# Reshaping a nanobody interface against a nitrite reductase subunit

The target was the small subunit of a bacterial assimilatory nitrite reductase (NAD(P)H), possibly one domain of the full protein. The site combined strands near its amino terminus with neighbouring loops, offering hydrophobic side chains and exposed backbone. The binder was a 124-residue nanobody (VHH). All structures and binding outcomes were predictions from modelled complexes, not measurements.

Target sequence: MNWLDICALEEINVLGSRIIAGPKGDIAIFRTSNDEVFALDDRCPHKGGPLSQGLIYGKRVACPLHNWQIELESGEAVAPDVGCAHRHHAKVESGRVLLAFAQRN

Starting nanobody: DVQLVESGGGLVQPGGSLRLSCAASGFTFSSYNMGWFRQAPGKEREFIGAISRKGDDKYYAVSEKGRFTISRDNSKNTLYLQMNSLRPEDTAVYYCAASSRRYVPVFDELFDYWGQGTLVTVSS

Predicted structure:
């Protein structure tokens, strides 16, 4: 698994995100209020809205277009909605945000 | 008429340093994200690092661990790669690449223009 060094954690606003170009579209790296990071395709499973522009609360993000709630840890839409934003691997190590893309088929 | 021309490669001993340059022409350099890749014989091309069009965001493969530093000078239309603490496994052809994507890419298929490469050989 090839990790990328993205930035210092402090360079992502709390309850904000950083965006990087991925092979199947943009990828958003989210920072929660507890300084956890999560990476998802920056596309809501409903209509493709940019999750990076959504409201983060707890470990969820609300899509700005139609307010679907997406679990940051799994990428799955919160019931009763159904769908998934593809999840990538993100972590904080020694104050740095690291990203690894999920394996492609 | 777009050209990216790498230079600065050569033979260097283990532990040594090299600075690679990539001279760009034929496009508005400051409007492009830039990246460095390398390809060793018999291996797939691998990502080294990328830098945003303004130079304010830099991304590196963690395997390079602070040995390599990417930079750019938009007034000279030039991209740089400073390589320190070189080892024999760094022997490869090094390529610069340019992307007009909104966000910085780190996959080779997302880069629009490529240089022809410069050979770096690290050998005692």
């Amino acid at each position: 698994m090839n990790w990328l060094d993205i930035c210092a954690l402090e360079e992502i606003n709390v309850l904000g995100s950083r965006i990087i170009a991925g092979p199947k579209g943009d990828i958003a790296i989210f920072r929660t209020s507890n300084d956890e990071v999560f990476a998802l395709d920056d596309r809501c499973p409903h209509k493709g809205g940019p999750l990076s522009q959504g409201l983060i609360y707890g470990k969820r993000v609300a899509c700005p277009l139609h307010n679907w709630q997406i679990e940051l840890e799994s990428g799955e839409a919160v019931a009763p909605d159904v769908g998934c934003a593809h999840r990538h691997h993100a972590k904080v190590e020694s104050g740095r945000v690291l990203l690894a893309f999920a394996q492609r088929n | 008429d777009v050209q990216l021309v790498e230079s600065g490669g050569g033979l260097v001993q283990p532990g040594g340093s090299l600075r690679l340059s990539c001279a760009a022409s034929g496009f508005t350099f400051s409007s492009y994200n830039m990246g460095w890749f390398r390809q060793a014989p018999g291996k797939e091309r691998e990502f080294i690092g990328a830098i945003s069009r303004k130079g304010d965001d830099k991304y590196y493969a963690v395997s390079e661990k602070g040995r390599f530093t990417i930079s750019r000078d938009n007034s000279k239309n030039t991209l740089y790669l400073q390589m320190n603490s070189l080892r024999p496994e760094d022997t490869a052809v090094y390529y610069c690449a340019a992307s007009s994507r909104r966000y910085v890419p780190v996959f080779d298929e997302l880069f629009d223009y490529w240089g022809q490469g410069t050979l770096v050989t690290v050998s005692s």

Numbering ran sequentially along each chain, without an antibody scheme. At the start, the binder's framework residues Tyr60 and Val62 made backbone hydrogen bonds with target Asp5 and Trp3. Its CDR2 loop met target Ile6, Arg18 and Ile20, while its CDR3 loop lay across the region around target Ala21 and Phe101. Each round substituted binder residues in the running best, initially this starting design.

## The middle of CDR3

Round 1 changed tyrosine 103 to serine and valine 104 to isoleucine. Tyr103 had rested against target Ile19, Ile20, Ala21 and Asp26, and Val104 had shared a backbone hydrogen bond with target Ala21. Assessed against the target, the variant showed a large loss in predicted affinity and was dropped. No reliable pose emerged. Serine probably left the strand poorly covered, although the isoleucine may also have contributed.

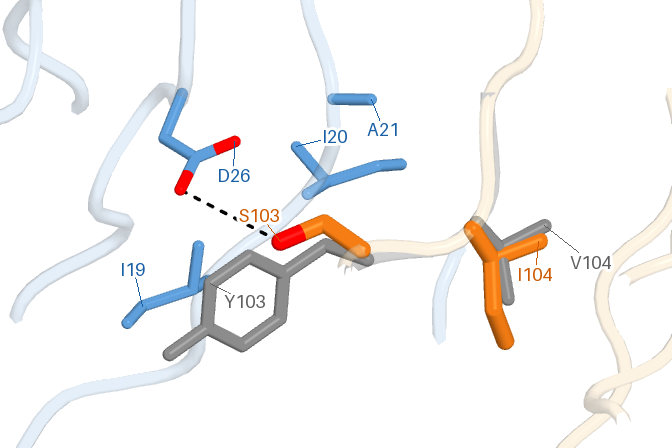
Tyrosine 103 to serine and valine 104 to isoleucine beside target Ile19, Ile20, Ala21 and Asp26, with old side chains gray, new ones orange and target residues blue. The close-ups each come from a single predicted structure, whose polar contacts are dashed; the description keeps to bonds found in a majority of the models.

Round 2 changed valine 104 to leucine, valine 106 to tyrosine and phenylalanine 107 to leucine. Val104 had bonded to the backbone of target Ala21, Val106 had touched target Leu4 and Phe101, and Phe107 had touched target Pro23 and Phe101. Predicted affinity improved over the running best, and all three substitutions were carried forward. Leu104 kept the backbone bond, Tyr106 added target Ile20 to the valine's contacts, and Leu107 stayed on target Pro23 while trading Phe101 for Arg104. The tyrosine ring plausibly covered the hydrophobic patch more fully, but its share of the gain was not isolated.

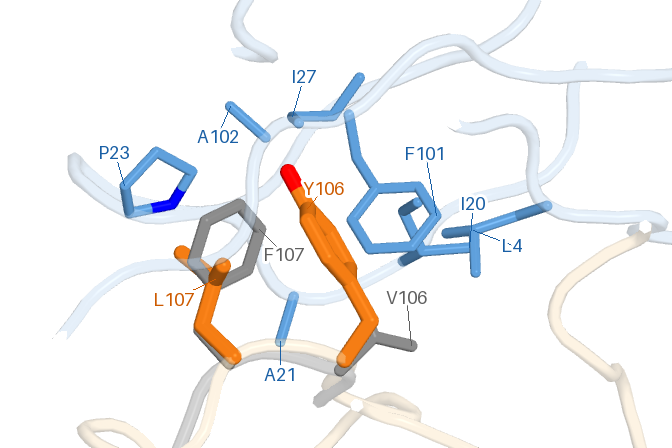
Valine 106 to tyrosine and phenylalanine 107 to leucine, with target Leu4, Ile20, Pro23 and Phe101.

## CDR2 and CDR3 along the target's strands

Round 3 changed tyrosine 59 to glycine, tyrosine 103 to methionine and tyrosine 106 to proline. All three rings had met target Ile20, and between them they had also covered target Leu4, Ile6, Ile19, Asp26 and Phe101. The variant's modelled affinity appeared far lower than that of the running best, which stood. The binder could not be placed with confidence, perhaps because so much aromatic surface had gone at once.

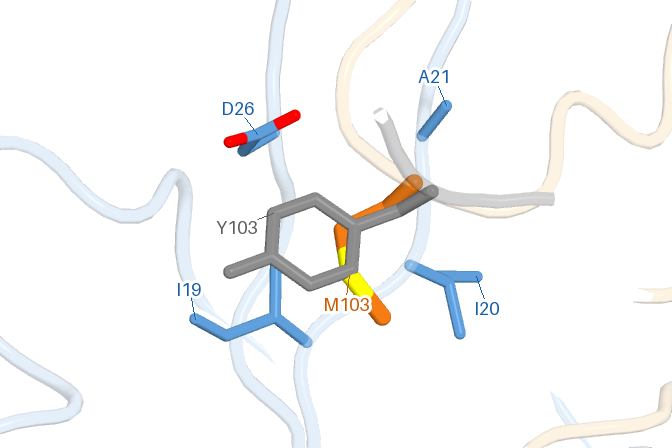
Tyrosine 103 to methionine, with target Ile19, Ile20, Ala21 and Asp26.

Round 4 changed aspartate 57 to serine, proline 105 to tyrosine and leucine 110 to isoleucine. Asp57 had formed a salt bridge with target Arg18 while lying near the like-charged target Glu11. Pro105 had grazed target Ala21, and Leu110 had leaned on target Ala21 and Gly22. Computed affinity after these substitutions was greatly reduced, and none was kept. With no dependable pose, the missing salt bridge and a reshaped CDR3 were both possible causes.

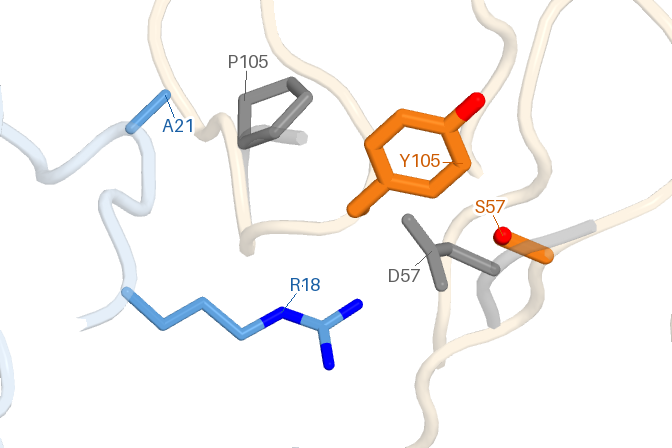
Aspartate 57 to serine and proline 105 to tyrosine, with target Arg18 and Ala21.

Round 5 changed proline 105 to isoleucine and leucine 110 to aspartate, replacing a light contact with target Ala21 and a firmer one with target Ala21 and Gly22. The variant was expected to bind far more weakly than the running best and was set aside. Its placement was uncertain. A carboxylate would probably be costly to bury against these small, uncharged residues, and losing the proline may have loosened the loop.

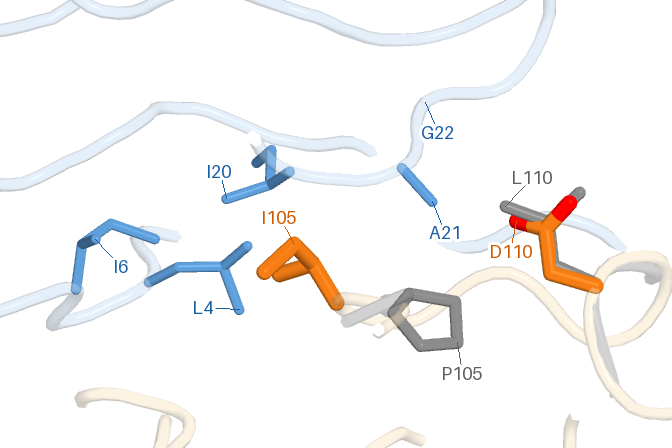
Leucine 110 to aspartate and proline 105 to isoleucine, overlaid on the earlier design's pose, with target Ile20, Ala21 and Gly22.

## The target's proline loop and its neighbours

Round 6 changed leucine 107 to glycine and glutamate 109 to aspartate. Both old residues had touched target Arg104, and Leu107 had also covered target Pro23. Against the target, this variant registered a large predicted loss in affinity and was discarded. No convincing complex formed in the model. Glycine offered no side chain to cover the proline and may have made CDR3 too flexible.

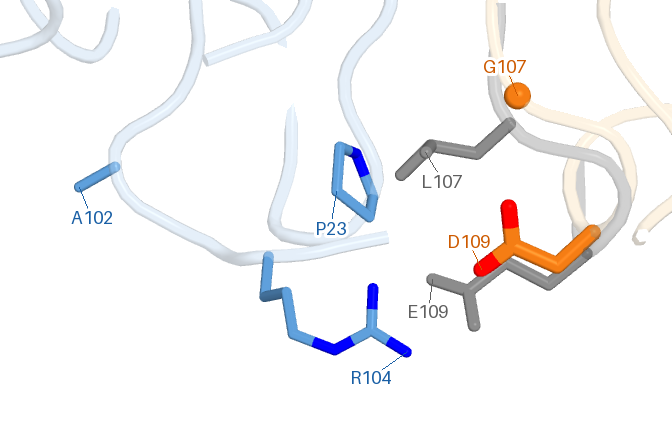
Leucine 107 to glycine and glutamate 109 to aspartate, with target Pro23, Ala102 and Arg104.

Round 7 changed tyrosine 103 to arginine and tyrosine 106 to alanine. Tyr103 had contacted target Ile19, Ile20 and Asp26, and Tyr106 had contacted target Leu4, Ile20 and Phe101. Modelled affinity diminished versus the running best, which was retained. Arg103 kept the tyrosine's partners, reached target Ala21 and formed a salt bridge with target Asp26, while Ala106 lost target Ile20. Elsewhere, binder Val62 and Leu107 gained target Leu98 and Phe101, respectively. The new contacts apparently did not make up for the two rings.

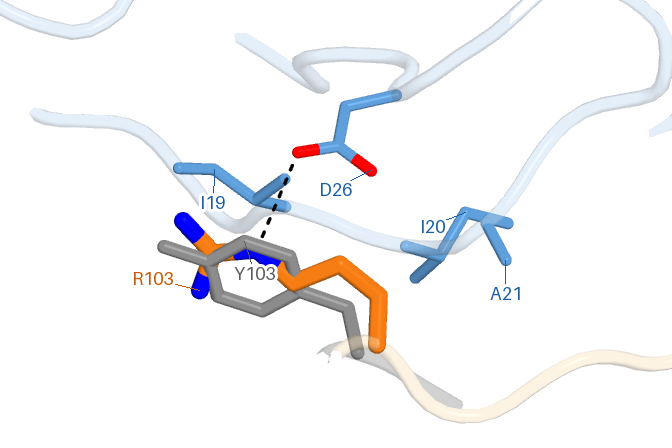
Tyrosine 103 to arginine, with target Ile19, Ile20, Ala21 and Asp26.

Round 8 changed aspartate 57 to leucine and leucine 110 to valine. Asp57 had paired with target Arg18, and Leu110 had sat on target Ala21 and Gly22. Compared with the running best, predicted affinity came out lower, so neither substitution stayed. Both new side chains only brushed the target, and the pose shifted. Binder Arg101 gained hydrogen bonds to the backbone of target Gly22 and Gly25, but the framework bonds to target Trp3 and Asp5 disappeared, as did binder Tyr59's contact with target Ile20. The original pair may have helped keep the framework aligned.

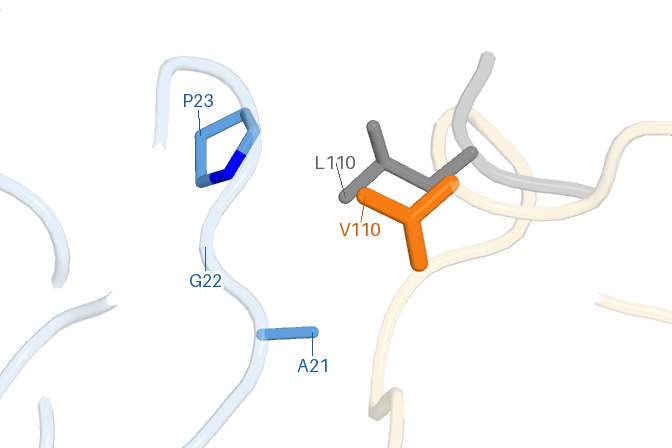
Leucine 110 to valine, with target Ala21, Gly22 and Pro23.

Round 9 changed tyrosine 106 to valine and leucine 110 to serine. The tyrosine had spanned target Leu4, Ile20 and Phe101, and the leucine had met target Ala21 and Gly22. Affinity after the change was predicted to fall sharply, and the variant, which lacked a trustworthy pose, was dropped. Val106 had been accommodated in the starting design, so the small polar serine, or the combination, was the likelier reason for the lost pose.

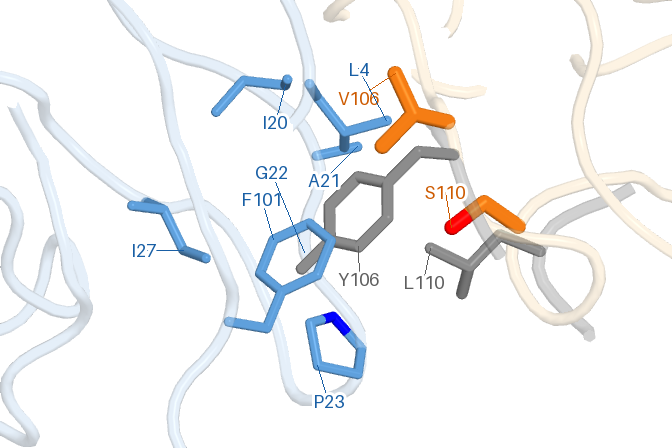
Tyrosine 106 to valine and leucine 110 to serine, with target Leu4, Ile20, Ala21, Gly22 and Phe101.

Round 10 changed tyrosine 103 to tryptophan and tyrosine 106 to threonine. The rings had shared target Ile20, the first also touching target Ile19 and Asp26, the second target Leu4 and Phe101. Much weaker binding was expected than for the running best, which remained in place. The pose was unresolved. Tryptophan may have been too bulky for the strand, or threonine too small and polar for the hydrophobic patch.

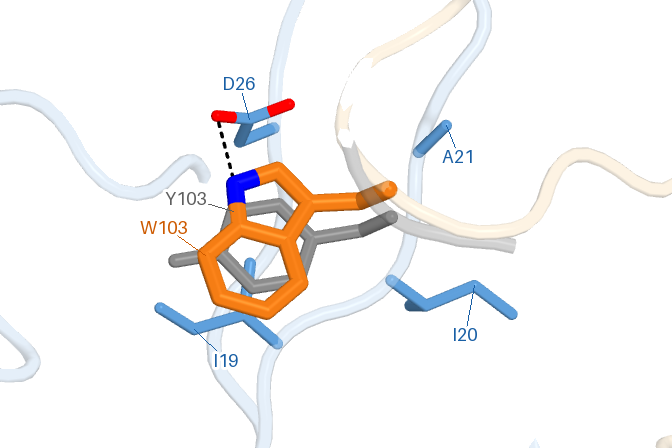
Tyrosine 103 to tryptophan, with target Ile19, Ile20, Ala21 and Asp26.

Round 11 changed aspartate 56 to threonine and glutamate 109 to arginine. Asp56 had made no consistent target contact, while Glu109 had lain against target Arg104. Evaluated against the target, the variant gained predicted affinity and became the running best. Arg109 rested on target Pro23 and hydrogen-bonded to its backbone, Thr56 found no steady partner, and binder Leu110 lost target Gly22. Arginine's long side chain suited an exposed carbonyl and offered the visible explanation, although removing two negative charges may also have mattered.

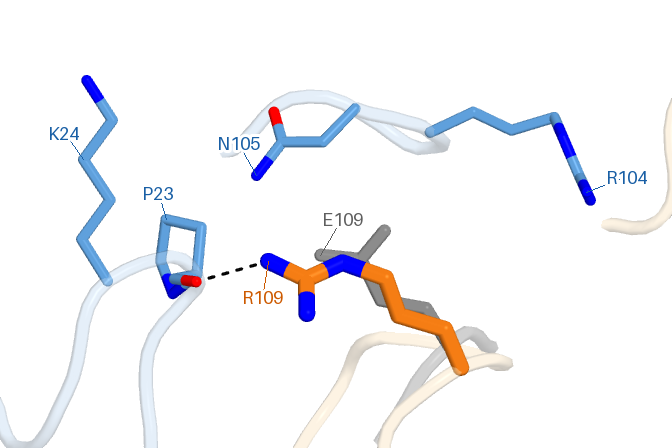
Glutamate 109 to arginine, with target Pro23, Lys24, Arg104 and Asn105.

Round 12 changed tyrosine 103 to lysine, leucine 104 to isoleucine and leucine 107 to asparagine. Tyr103 had covered target Ile19, Ile20 and Asp26, Leu104 had bonded to the backbone of target Ala21, and Leu107 had touched target Pro23. Computed affinity diminished greatly versus the running best, and nothing was carried forward. No firm pose was available to interpret, but two polar replacements probably suited these largely nonpolar contacts poorly.

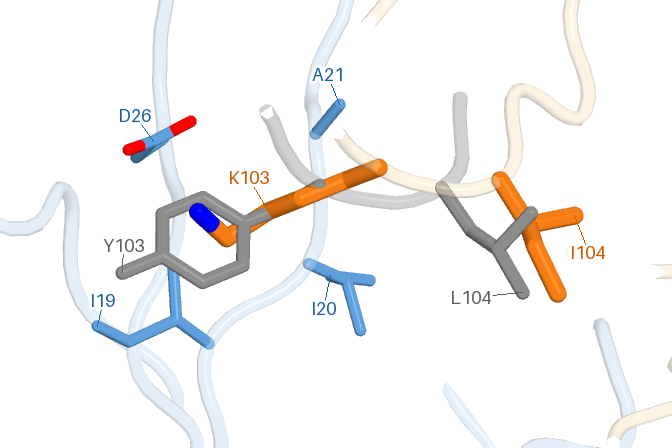
Tyrosine 103 to lysine and leucine 104 to isoleucine, with target Ile19, Ile20, Ala21 and Asp26.

Round 13 changed lysine 58 to isoleucine and leucine 107 to serine. Lys58 had skimmed target Asp5 and Ile6, and Leu107 had rested on target Pro23. The variant's predicted affinity looked far lower than that of the running best, and it was rejected. As in the other rounds that replaced Leu107, the model did not settle on a pose. This suggested that target Pro23 needed hydrophobic cover, though position 107 was never changed alone.

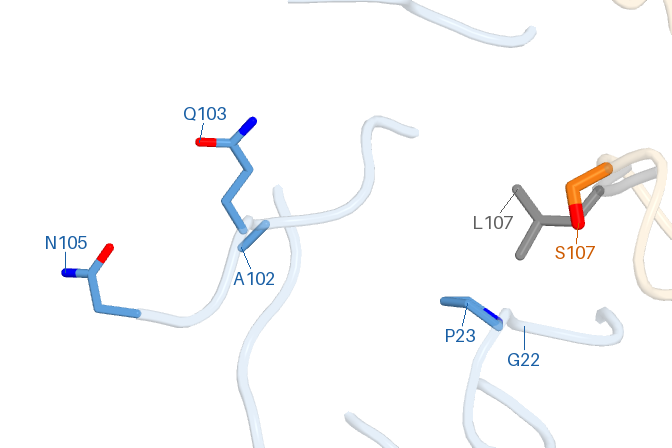
Leucine 107 to serine, with target Gly22, Pro23, Ala102 and Gln103.

## The aromatic residues around target Ile20

Round 14 changed tyrosine 59 to phenylalanine and arginine 101 to lysine. Tyr59 had lain on target Ile6 and Ile20, and Arg101 had just reached target Ala21. Modelled affinity after the pair was reduced, and the running best stood. Phe59 kept both contacts, Lys101 settled against target Ala21, and binder Leu110 regained target Gly22. However, binder Arg109 lost its hydrogen bond to target Pro23, which may have outweighed those additions.

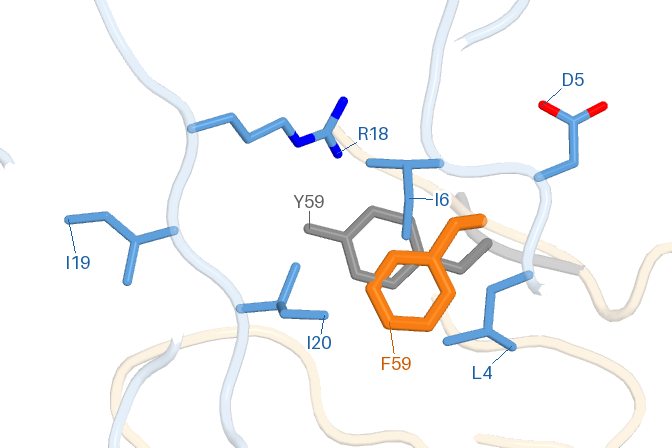
Tyrosine 59 to phenylalanine, with target Leu4, Ile6, Arg18 and Ile20.

Round 15 changed tyrosine 59 to phenylalanine and tyrosine 103 to histidine. Tyr59 had touched target Ile6 and Ile20, and Tyr103 had touched target Ile19, Ile20 and Asp26. The variant was expected to bind more strongly than the running best and replaced it. Phe59 added target Leu4, while His103 kept the two isoleucines and released target Asp26. A ring without a hydroxyl may have suited the nonpolar surface at 59. Yet Phe59 had also appeared in the preceding loss, so the outcome seemed to depend on its companion substitution.

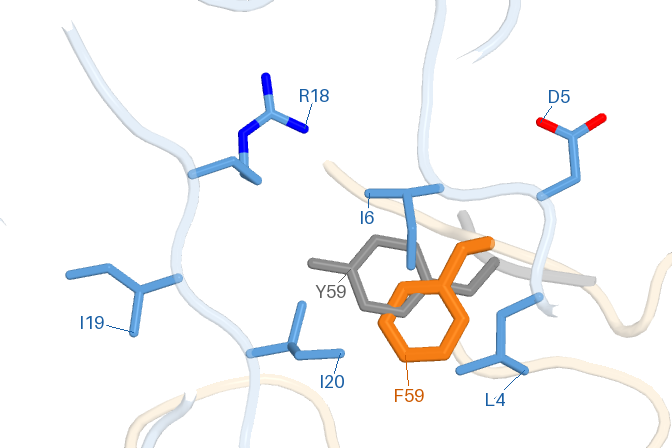
Tyrosine 59 to phenylalanine, with target Leu4, Asp5, Ile6 and Ile20.

Round 16 changed phenylalanine 59 to tyrosine and tyrosine 106 to tryptophan. Phe59 had covered target Leu4, Ile6 and Ile20. Tyr106 had contacted target Leu4, Ile20, Gly22 and Phe101, with a backbone hydrogen bond to target Gln103. Set against the target, the variant showed a large computed loss in affinity and was not kept. It had no credible pose. Since Tyr59 had been tolerated earlier, the bulkier tryptophan was the stronger suspect.

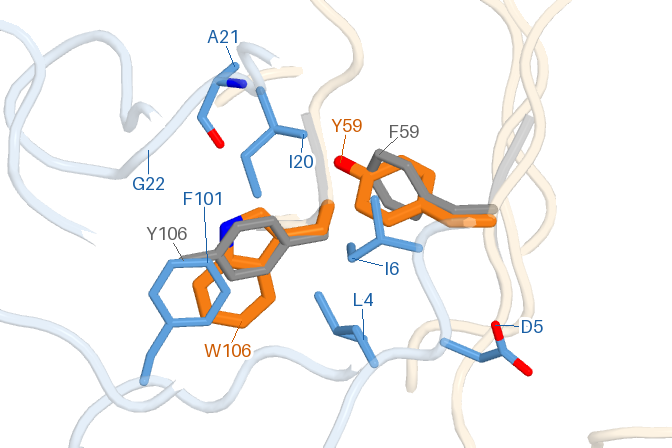
Tyrosine 106 to tryptophan and phenylalanine 59 to tyrosine, with target Leu4, Ile6, Ile20 and Phe101.

Round 17 changed phenylalanine 59 to leucine, tyrosine 106 to tryptophan and aspartate 108 to glutamate. The two rings had shared target Leu4 and Ile20, and Asp108 had grazed target Gln103. Predicted affinity fell far below that of the running best, which was retained. Leu59 made only glancing contacts, and Glu108 made no steady ones. Trp106 kept target Leu4 and Phe101 and bonded to the backbone of target Ala21, but lost target Ile20, Gly22 and Gln103. Binder Lys65 gained a salt bridge with target Asp5, while binder Glu44 and Phe47 lost their bonds to target Arg104 and Gln103. Poorer packing around target Ile20 probably contributed.

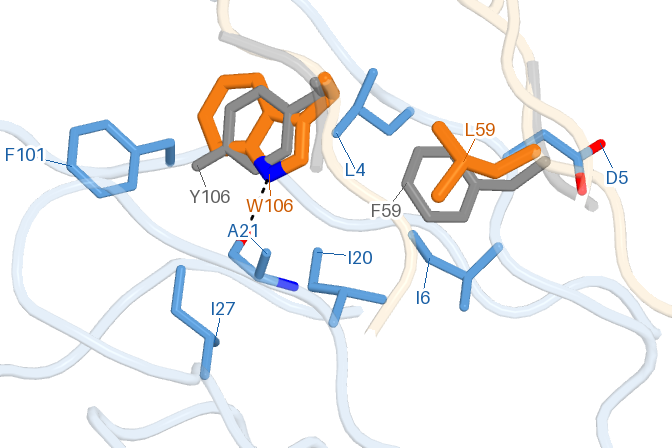
Tyrosine 106 to tryptophan and phenylalanine 59 to leucine, with target Leu4, Ile6, Ile20, Ala21 and Phe101.

## The whole interface

The overall best was the round 15 design, with a confidently modelled interface and far better predicted binding than the start. It carried Thr56, Phe59, His103, Leu104, Tyr106, Leu107 and Arg109.

Final nanobody: DVQLVESGGGLVQPGGSLRLSCAASGFTFSSYNMGWFRQAPGKEREFIGAISRKGTDKFYAVSEKGRFTISRDNSKNTLYLQMNSLRPEDTAVYYCAASSRRHLPYLDRLFDYWGQGTLVTVSS

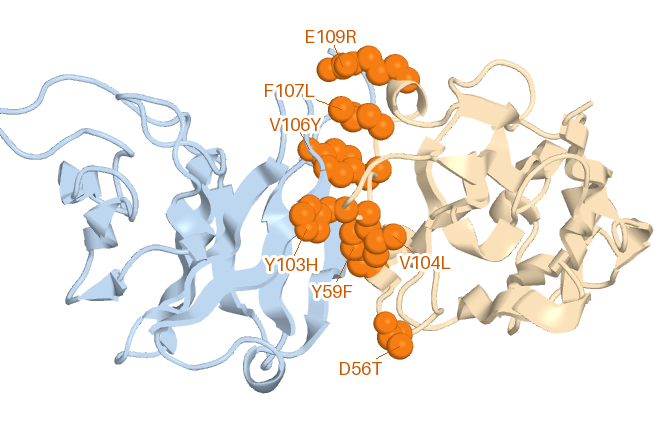
The final complex, with the target pale blue, the binder pale orange and side chains that differ from the start as orange spheres.

The predictions favored a binder that surrounded target Ile20 with moderately sized rings: phenylalanine or tyrosine at 59, histidine or tyrosine at 103, and tyrosine at 106. Beside these, they favored leucine at 107 and arginine at 109 on target Pro23, and leucine at 110 on target Ala21. The best design also retained Asp57, backbone pairing through binder positions 60, 62 and 104, and a salt bridge from binder Glu44 to target Arg104.

The predictions disfavored variants with small residues or tryptophan at 106, nonaromatic residues at 59 or 103, glycine or polar residues at 107, or any tested replacement at 57, 105 or 110. Because substitutions always came in groups, these preferences remained inferences. Overall, the models favored new polar bonds when the hydrophobic cover on the target was largely preserved.